A nanobody against Arabidopsis RADIALIS-like 3

The starting design is a 123-residue nanobody modelled against a largely helical surface of Protein RADIALIS-like 3 from Arabidopsis thaliana.

Target sequence: MASNSMSSSASWTRKENKLFERALATYDQDTPDRWHNVARAVGGKSAEEVRRHYELLIRDVNDIESGRYPHPNYRSNGNNH

Starting design: EVQLVESGGGLVQPGRSLTLSCAASGFISPLSLKGWYRQAPGKQRELVAAIIFGGTFYADSVKGRFTISRDNAKNSIYLQMNSLRPEDTALYYCAIIELDFSSGRYVLEYEYWGQGTQVTVSS

Backbone model:
């Protein structure tokens, strides 16, 4: 079965995202081989796909840090449990 | 699942230094925000310093004086506080906030907080 995903960002499974997170910690320098190494660690993704996924991560992190994304307090202090 | 224990607070004179430590139990995701917050009496809790994948953040009031760092081997996060001022007096909290990828975006999903360690800067 070929992937039927309509969006590359929506097609990432939780397992793939955890492999991606760990691979970024391992391959943490911006070398020419970085994205090929990350893709190999994730499996089933190309270097271009993991590079684009990293760009989404950076965008979303920047949004969180700038306040353009929901702040942590929406989830923690009034609604613990 | 992550439990956090802060230490290193105390009473110090202005101009002195302290190092706060935060020991975490369990795995800290590389995509988590690791931060120090503080709350002075009668004031709202504020973010002091944070590490998130790809960078660090410091509140303007502490830039150049405070440094956040991480020791992966000890699963710990530190706040080096130099040139302390009476205005730095507060209960300091360690926090870890895990990012998760959901519906095409990374979002803050789970927050974990320590109990806090008191820092008092007074002559």
């Amino acid at each position: 079965m070929a992937s039927n995903s309509m969006s590359s960002s929506a097609s990432w499974t939780r397992k793939e995202n955890k492999l991606f997170e760990r691979a970024l910690a391992t391959y943490d320098q911006d070398t020419p081989d970085r994205w090929h190494n990350v893709a190999r660690a994730v499996g089933g993704k190309s270097a271009e796909e993991v590079r684009r996924h990293y760009e989404l991560l950076i965008r979303d992190v920047n949004d969180i840090e700038s306040g353009r994304y929901p702040h942590p307090n929406y989830r923690s202090n009034g609604n613990n449990h | 699942e992550v439990q956090l224990v802060e230490s290193g607070g105390g009473l110090v004179q202005p101009g002195r230094s302290l190092t706060l430590s935060c020991a975490a139990s369990g795995f800290i995701s590389p995509l988590s925000l690791k931060g120090w917050y503080r709350q002075a009496p009668g004031k709202q809790r504020e973010l002091v310093a944070a590490i998130i994948f790809g960078g660090t953040f410091y509140a303007d009031s502490v830039k150049g004086r405070f440094t956040i760092s991480r020791d992966n081997a000890k699963n710990s996060i530190y706040l080096q506080m130099n040139s302390l001022r009476p205005e730095d007096t507060a209960l300091y909290y360690c926090a870890i906030i895990e990012l998760d990828f959901s519906s095409g975006r990374y979002v803050l999903e789970y927050e974990y907080w320590g109990q806090g360690t008191q820092v008092t800067v007074s002559s």

Every structure here, and every gain, loss or tie, is computed rather than measured. Numbering runs sequentially along each chain, without an antibody scheme.

In the binder's CDR1 loop, Leu31 rests on target Glu21. In CDR2, Ile52 meets target Val61, and Phe53 covers target Leu24 and Leu57. CDR3 sets Phe101, Tyr106 and Leu108 against a surface that includes target Trp12, Asn17, Asp60 and Ile64. Each design is built on and compared with the parent sequence, the best obtained so far.

1. P30I replaces a CDR1 proline that grazes target Ala25. The predicted effect is weaker binding, though the result is uncertain, and the parent sequence stays. Ile30 settles against Ala25 and the binder shifts, bringing its framework to target Arg68 and Tyr69. These added contacts do not explain a loss.

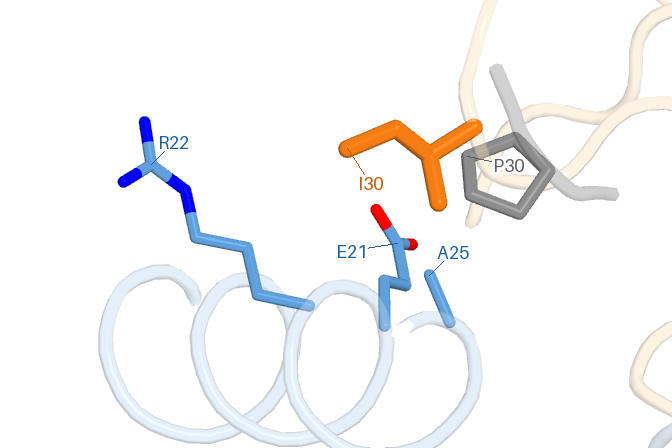
P30I, with the old side chain in gray, the new in orange, and target Glu21, Arg22 and Ala25 in blue. Each close-up shows one of several predicted models, with close polar atoms joined by dashes; the discussion ignores those that don't recur across predictions.

2. G54N, F101Y and L108P alter a CDR2 glycine with no lasting contact, the ring lying on target Trp12, Asn17 and His53, and the leucine on target Ile64. Predicted affinity is diminished, and the mutations are dropped. No reliable pose emerges to show which is responsible.

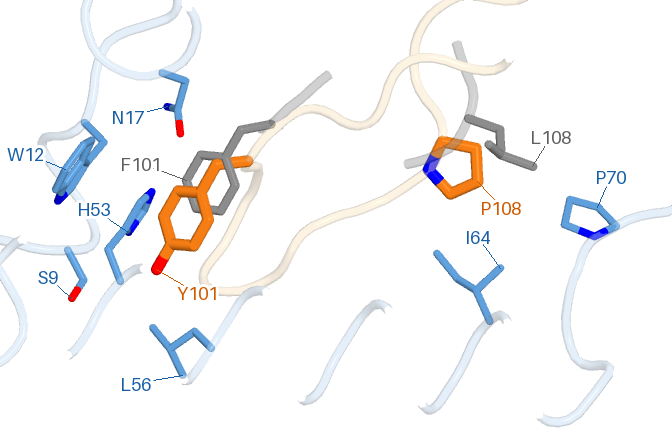
F101Y and L108P with target Trp12, Asn17, His53 and Ile64.

3. S29F changes a CDR1 serine without a steady partner, while R105Y and E111I change CDR3 residues that brush target Asp60 and Asn73, respectively. In this variant, modelled recognition is poorer, so the parent sequence stands. The binder's placement is too uncertain to supply a reason.

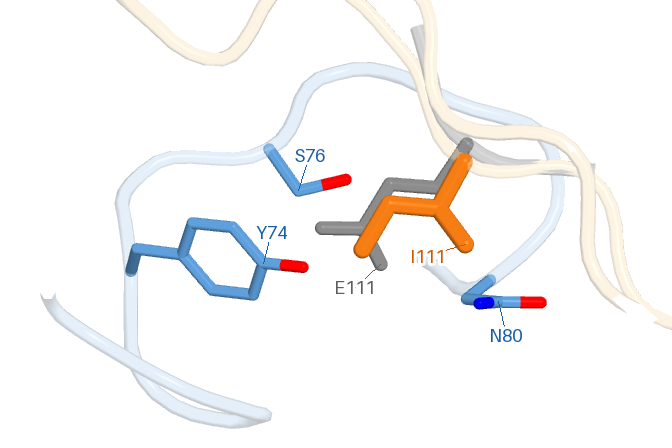
E111I with target Tyr74, Ser76 and Asn80, the old binder superposed on the new pose.

4. F101I puts a branched aliphatic side chain in place of the ring against target Trp12, Asn17 and His53. In silico, affinity declines, and the mutation is set aside. There is no dependable pose, but a flat ring plausibly fits tryptophan and histidine better than isoleucine does.

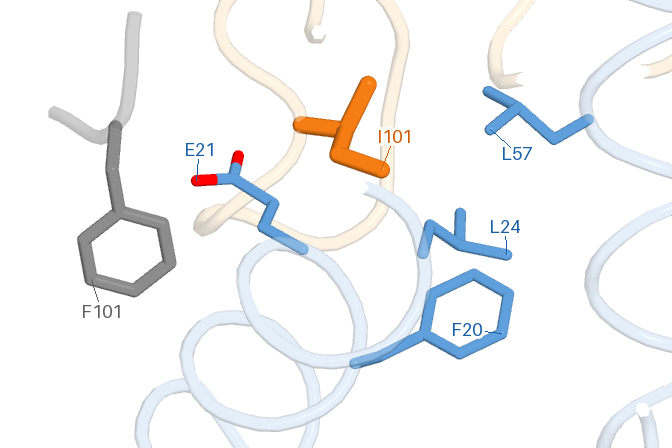
F101I with target Phe20, Glu21, Leu24 and Leu57, the old binder superposed on the new pose.

5. F101V removes the same ring, while R105K and E111W change the light contacts with target Asp60 and Asn73. According to the prediction, this design binds far worse than the parent sequence, which is retained. Its pose is unresolved. Loss of the ring may contribute, as in design 4, but is not isolated.

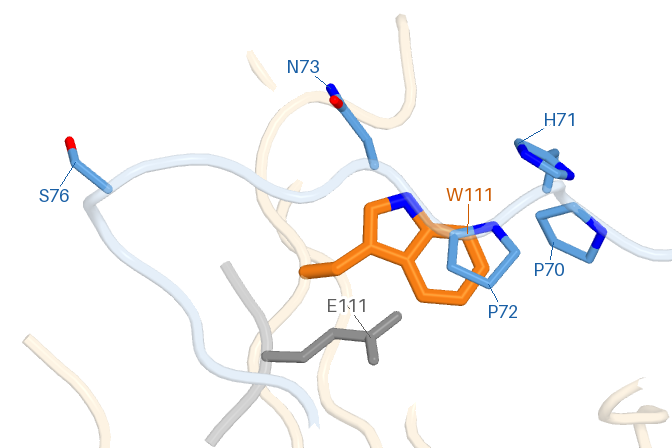
E111W with target Pro70, His71, Pro72 and Asn73.

6. P30V, beside target Ala25, joins F101Y and L108P, at the CDR3 contacts around target Trp12 and Ile64. The expected effect is much stronger binding, and this becomes the parent sequence. Val30 lies on target Glu21 and Ala25, Tyr101 keeps target Asn17 and His53 and adds a backbone hydrogen bond with target Arg14, and Pro108 still meets Ile64. The pose shifts, bringing binder Leu33 and Leu47 onto target Glu65. Better overall seating may explain the gain. Design 2 shares both CDR3 mutations, so their value appears to depend on context.

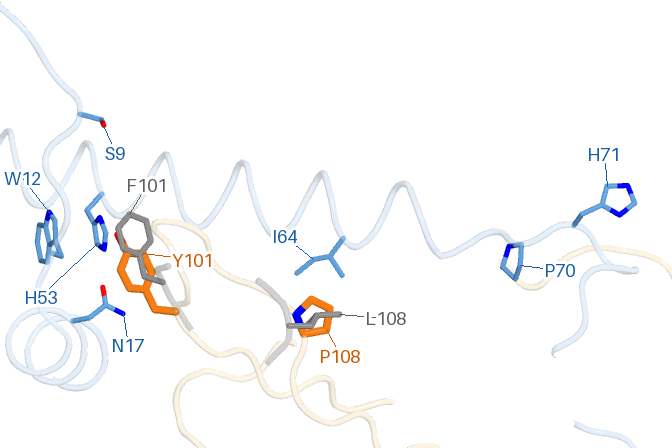
F101Y and L108P with target Trp12, Asn17, His53 and Ile64.

7. G54N, now alone, adds a side chain where CDR2 skims target Asp28. Computed affinity is greatly diminished, and the glycine stays. Asn54 hydrogen-bonds to target Tyr54 and touches target Ile58, but the binder moves, and its Leu33 and Tyr37 release target Glu65. The local gain seems to cost contacts elsewhere.

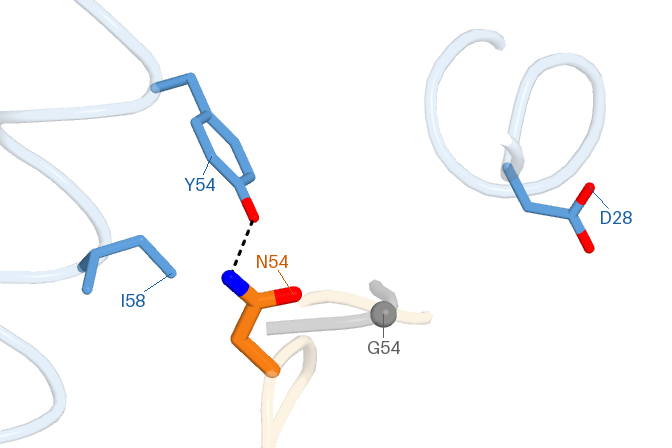
G54N with target Asp28, Tyr54 and Ile58.

8. D100R reverses the charge of a CDR3 aspartate that forms a salt bridge with target Arg14. Predicted recognition is slightly better, and the mutation is carried forward. Arg100 has no persistent partner, so the contacts leave the gain unexplained, although the bridge appears dispensable.

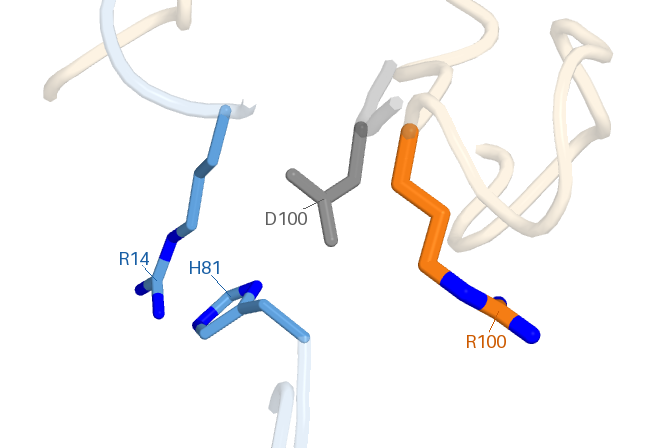
D100R with target Arg14 and His81.

9. G54N and G55A replace CDR2 glycines lying loosely by target Asp28 and Tyr54, and E111D shortens a side chain that grazes target Arg68. In silico, affinity improves, and all three enter the parent sequence. Asn54 now hydrogen-bonds to the backbone of target Asp28 and to target Asp30, Arg34 and Tyr54. Ala55 makes only glancing contact, and Asp111 none that lasts. An amide both donates and accepts hydrogen bonds, which suits this polar patch. Given design 7, Ala55 may help orient it by restricting the loop, though Arg100 and Asp111 also differ.

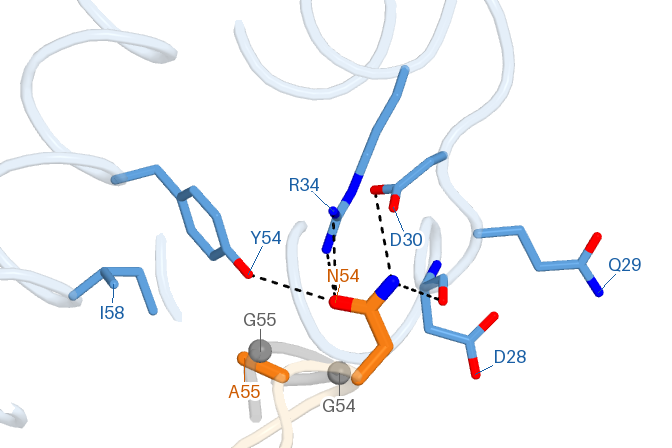
G54N and G55A with target Asp28, Asp30, Arg34 and Tyr54.

10. L31N changes the leucine on target Glu21, while I52L and L99H change CDR2 and CDR3 residues lightly touching target Leu57 and Val61. The design is predicted to bind far worse and is discarded. Asn31 and His99 hydrogen-bond to target Glu21 and Glu65, respectively, and Leu52 packs more closely, but the pose shifts and binder Val30 and Leu33 leave those glutamates. The polar bonds may not repay the loss of nonpolar packing.

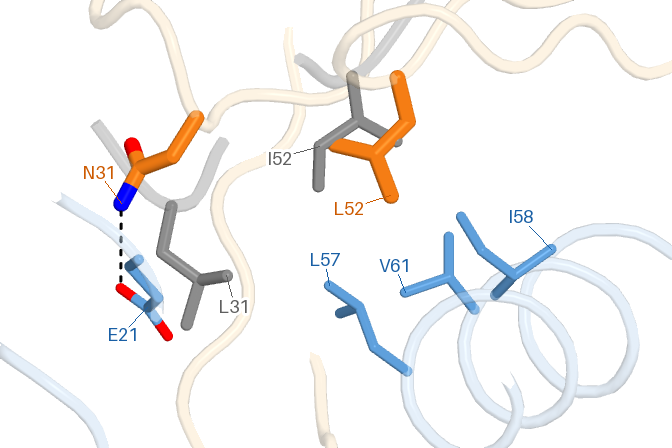
I52L and L31N with target Glu21, Leu57, Ile58 and Val61.

11. V30H and L31K replace the CDR1 residues on target Glu21, and Y101S removes the ring from target Ser11, Trp12, Asn17 and His53. Binding is expected to be neither stronger nor weaker, and the parent sequence stays. His30 meets target Ala25, while Glu21 takes a salt bridge from Lys31 and a hydrogen bond from Ser101. These interactions, with new framework contacts to the target's C-terminal tail, may offset the missing ring in a shifted pose.

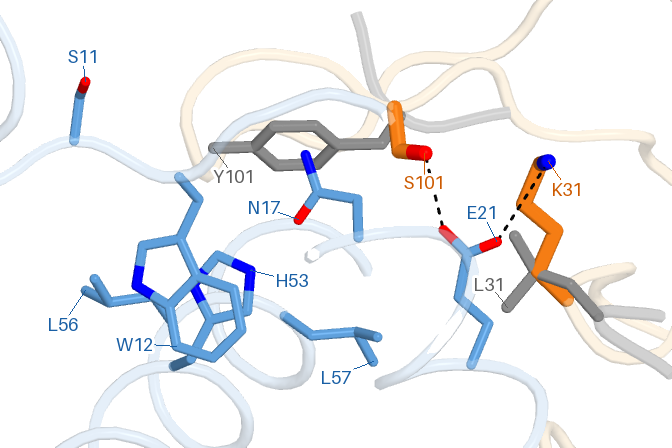
Y101S and L31K with target Trp12, Asn17, Glu21 and His53.

12. F53Y, N54Y and Y106K alter the ring on target Leu24 and Leu57, the amide in the polar patch, and the tyrosine engaging target Asn17, His53, Leu57 and Asp60. Predicted affinity falls sharply, and none is kept. No trustworthy pose results, possibly because central contacts in CDR2 and CDR3 are disturbed together.

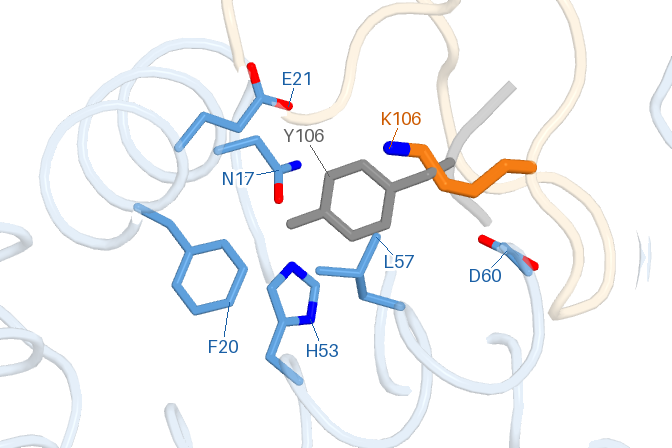
Y106K with target Asn17, His53, Leu57 and Asp60.

13. F53W and N54Y enlarge the same CDR2 pair, while R105Q neutralizes an arginine now bridging to target Asp60 and Asp63. Modelled recognition is poorer, and the parent sequence stands. In a shifted pose, both new rings lie against target Arg34 and Tyr54, and Gln105 hydrogen-bonds to target Tyr69. The extra bulk probably fails to compensate for the salt bridges and the amide's bonding network.

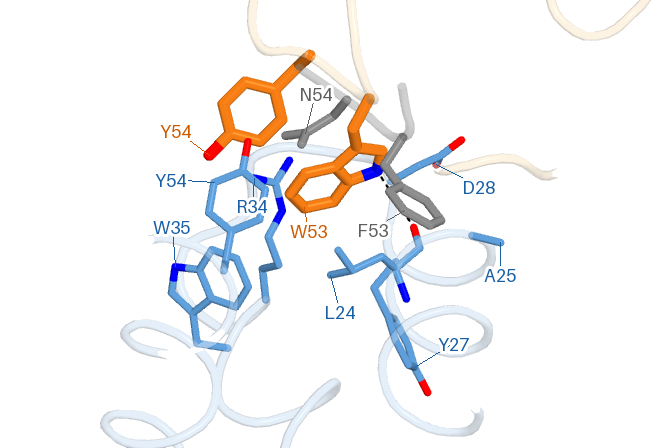
F53W and N54Y with target Leu24, Asp28, Arg34, Trp35 and Tyr54.

14. V30I and I52L vary aliphatic residues on target Glu21 and near target Leu57, and N54S shortens the residue in the polar patch. In silico, affinity is on par with the parent sequence, which remains. Ile30 keeps Glu21, Leu52 rests on Leu57, and Ser54 hydrogen-bonds to target Arg34 and the Asp28 backbone. A small polar residue may suffice, although the pose also shifts and gains tail contacts.

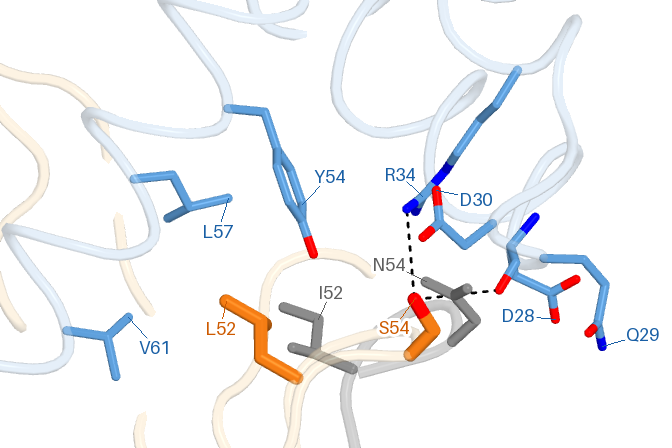
N54S and I52L with target Asp28, Arg34, Leu57 and Val61.

15. G104F places a ring on a CDR3 glycine that skims target Ser11 and Leu56. According to the prediction, the design binds about as well as the parent sequence, and it is not adopted. Phe104 reaches target Ser9 and Ala10, but the binder shifts and its Arg105 loses its salt bridges, suggesting an even trade.

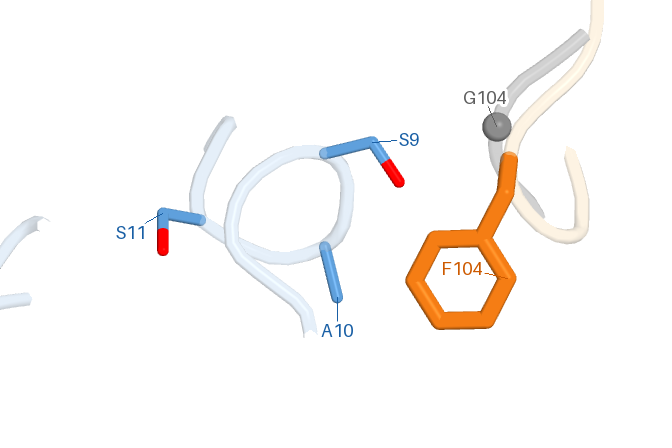
G104F with target Ser9, Ala10 and Ser11.

16. A55I enlarges the CDR2 alanine just touching target Tyr54 and Ile58. Binding is predicted to weaken, so alanine is kept. Ile55 presses on both residues, while binder Asn54 loses its hydrogen bonds to target Arg34 and Tyr54. The larger side chain probably displaces its neighbour.

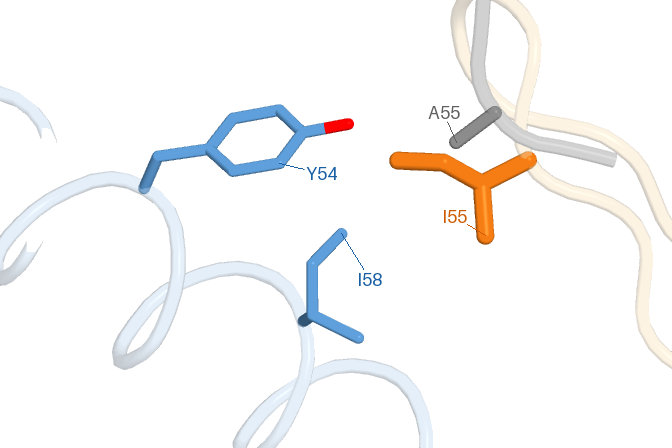
A55I with target Tyr54 and Ile58.

Design 9 is the best overall and is predicted to bind far better than the start, in a confidently modelled pose. It carries P30V, G54N, G55A, D100R, F101Y, L108P and E111D.

Final sequence: EVQLVESGGGLVQPGRSLTLSCAASGFISVLSLKGWYRQAPGKQRELVAAIIFNATFYADSVKGRFTISRDNAKNSIYLQMNSLRPEDTALYYCAIIELRYSSGRYVPEYDYWGQGTQVTVSS

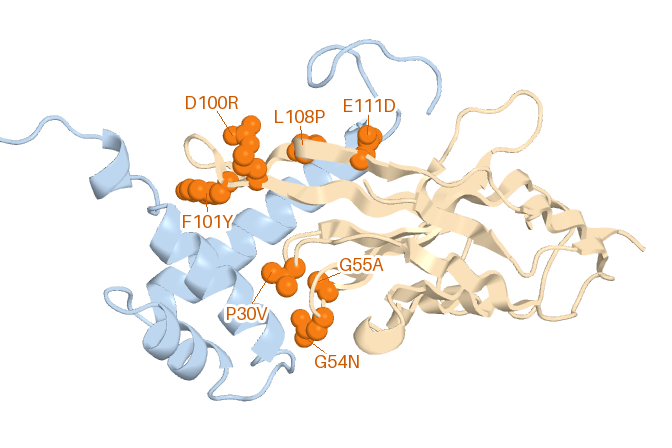
The final complex, with the target in pale blue, the binder in pale orange and side chains that differ from the start as orange spheres.

The predictions favor a binder that covers the target's helices with nonpolar and aromatic side chains. Binder Val30 and Leu31 rest on target Glu21, Phe53 on target Leu24 and Leu57, and Pro108 on target Ile64, while binder Leu33, Tyr37 and Leu47 gather around target Glu65. Binder Tyr101 and Tyr106 engage target Asn17 and His53. Polar groups complete the fit: a small hydrogen-bonding residue at binder position 54, with alanine beside it, faces target Asp28 and Arg34, and binder Arg105 pairs with target Asp60 and Asp63.

The predictions disfavor a branched aliphatic residue at binder position 101 and bulk at 55. Designs that enlarge 53 and 54 together also fare poorly, though other mutations accompany them. Added contacts alone are a poor guide, since the same asparagine at 54 appears in both losses and a gain, so each mutation is best judged with its neighbours and the whole pose in view.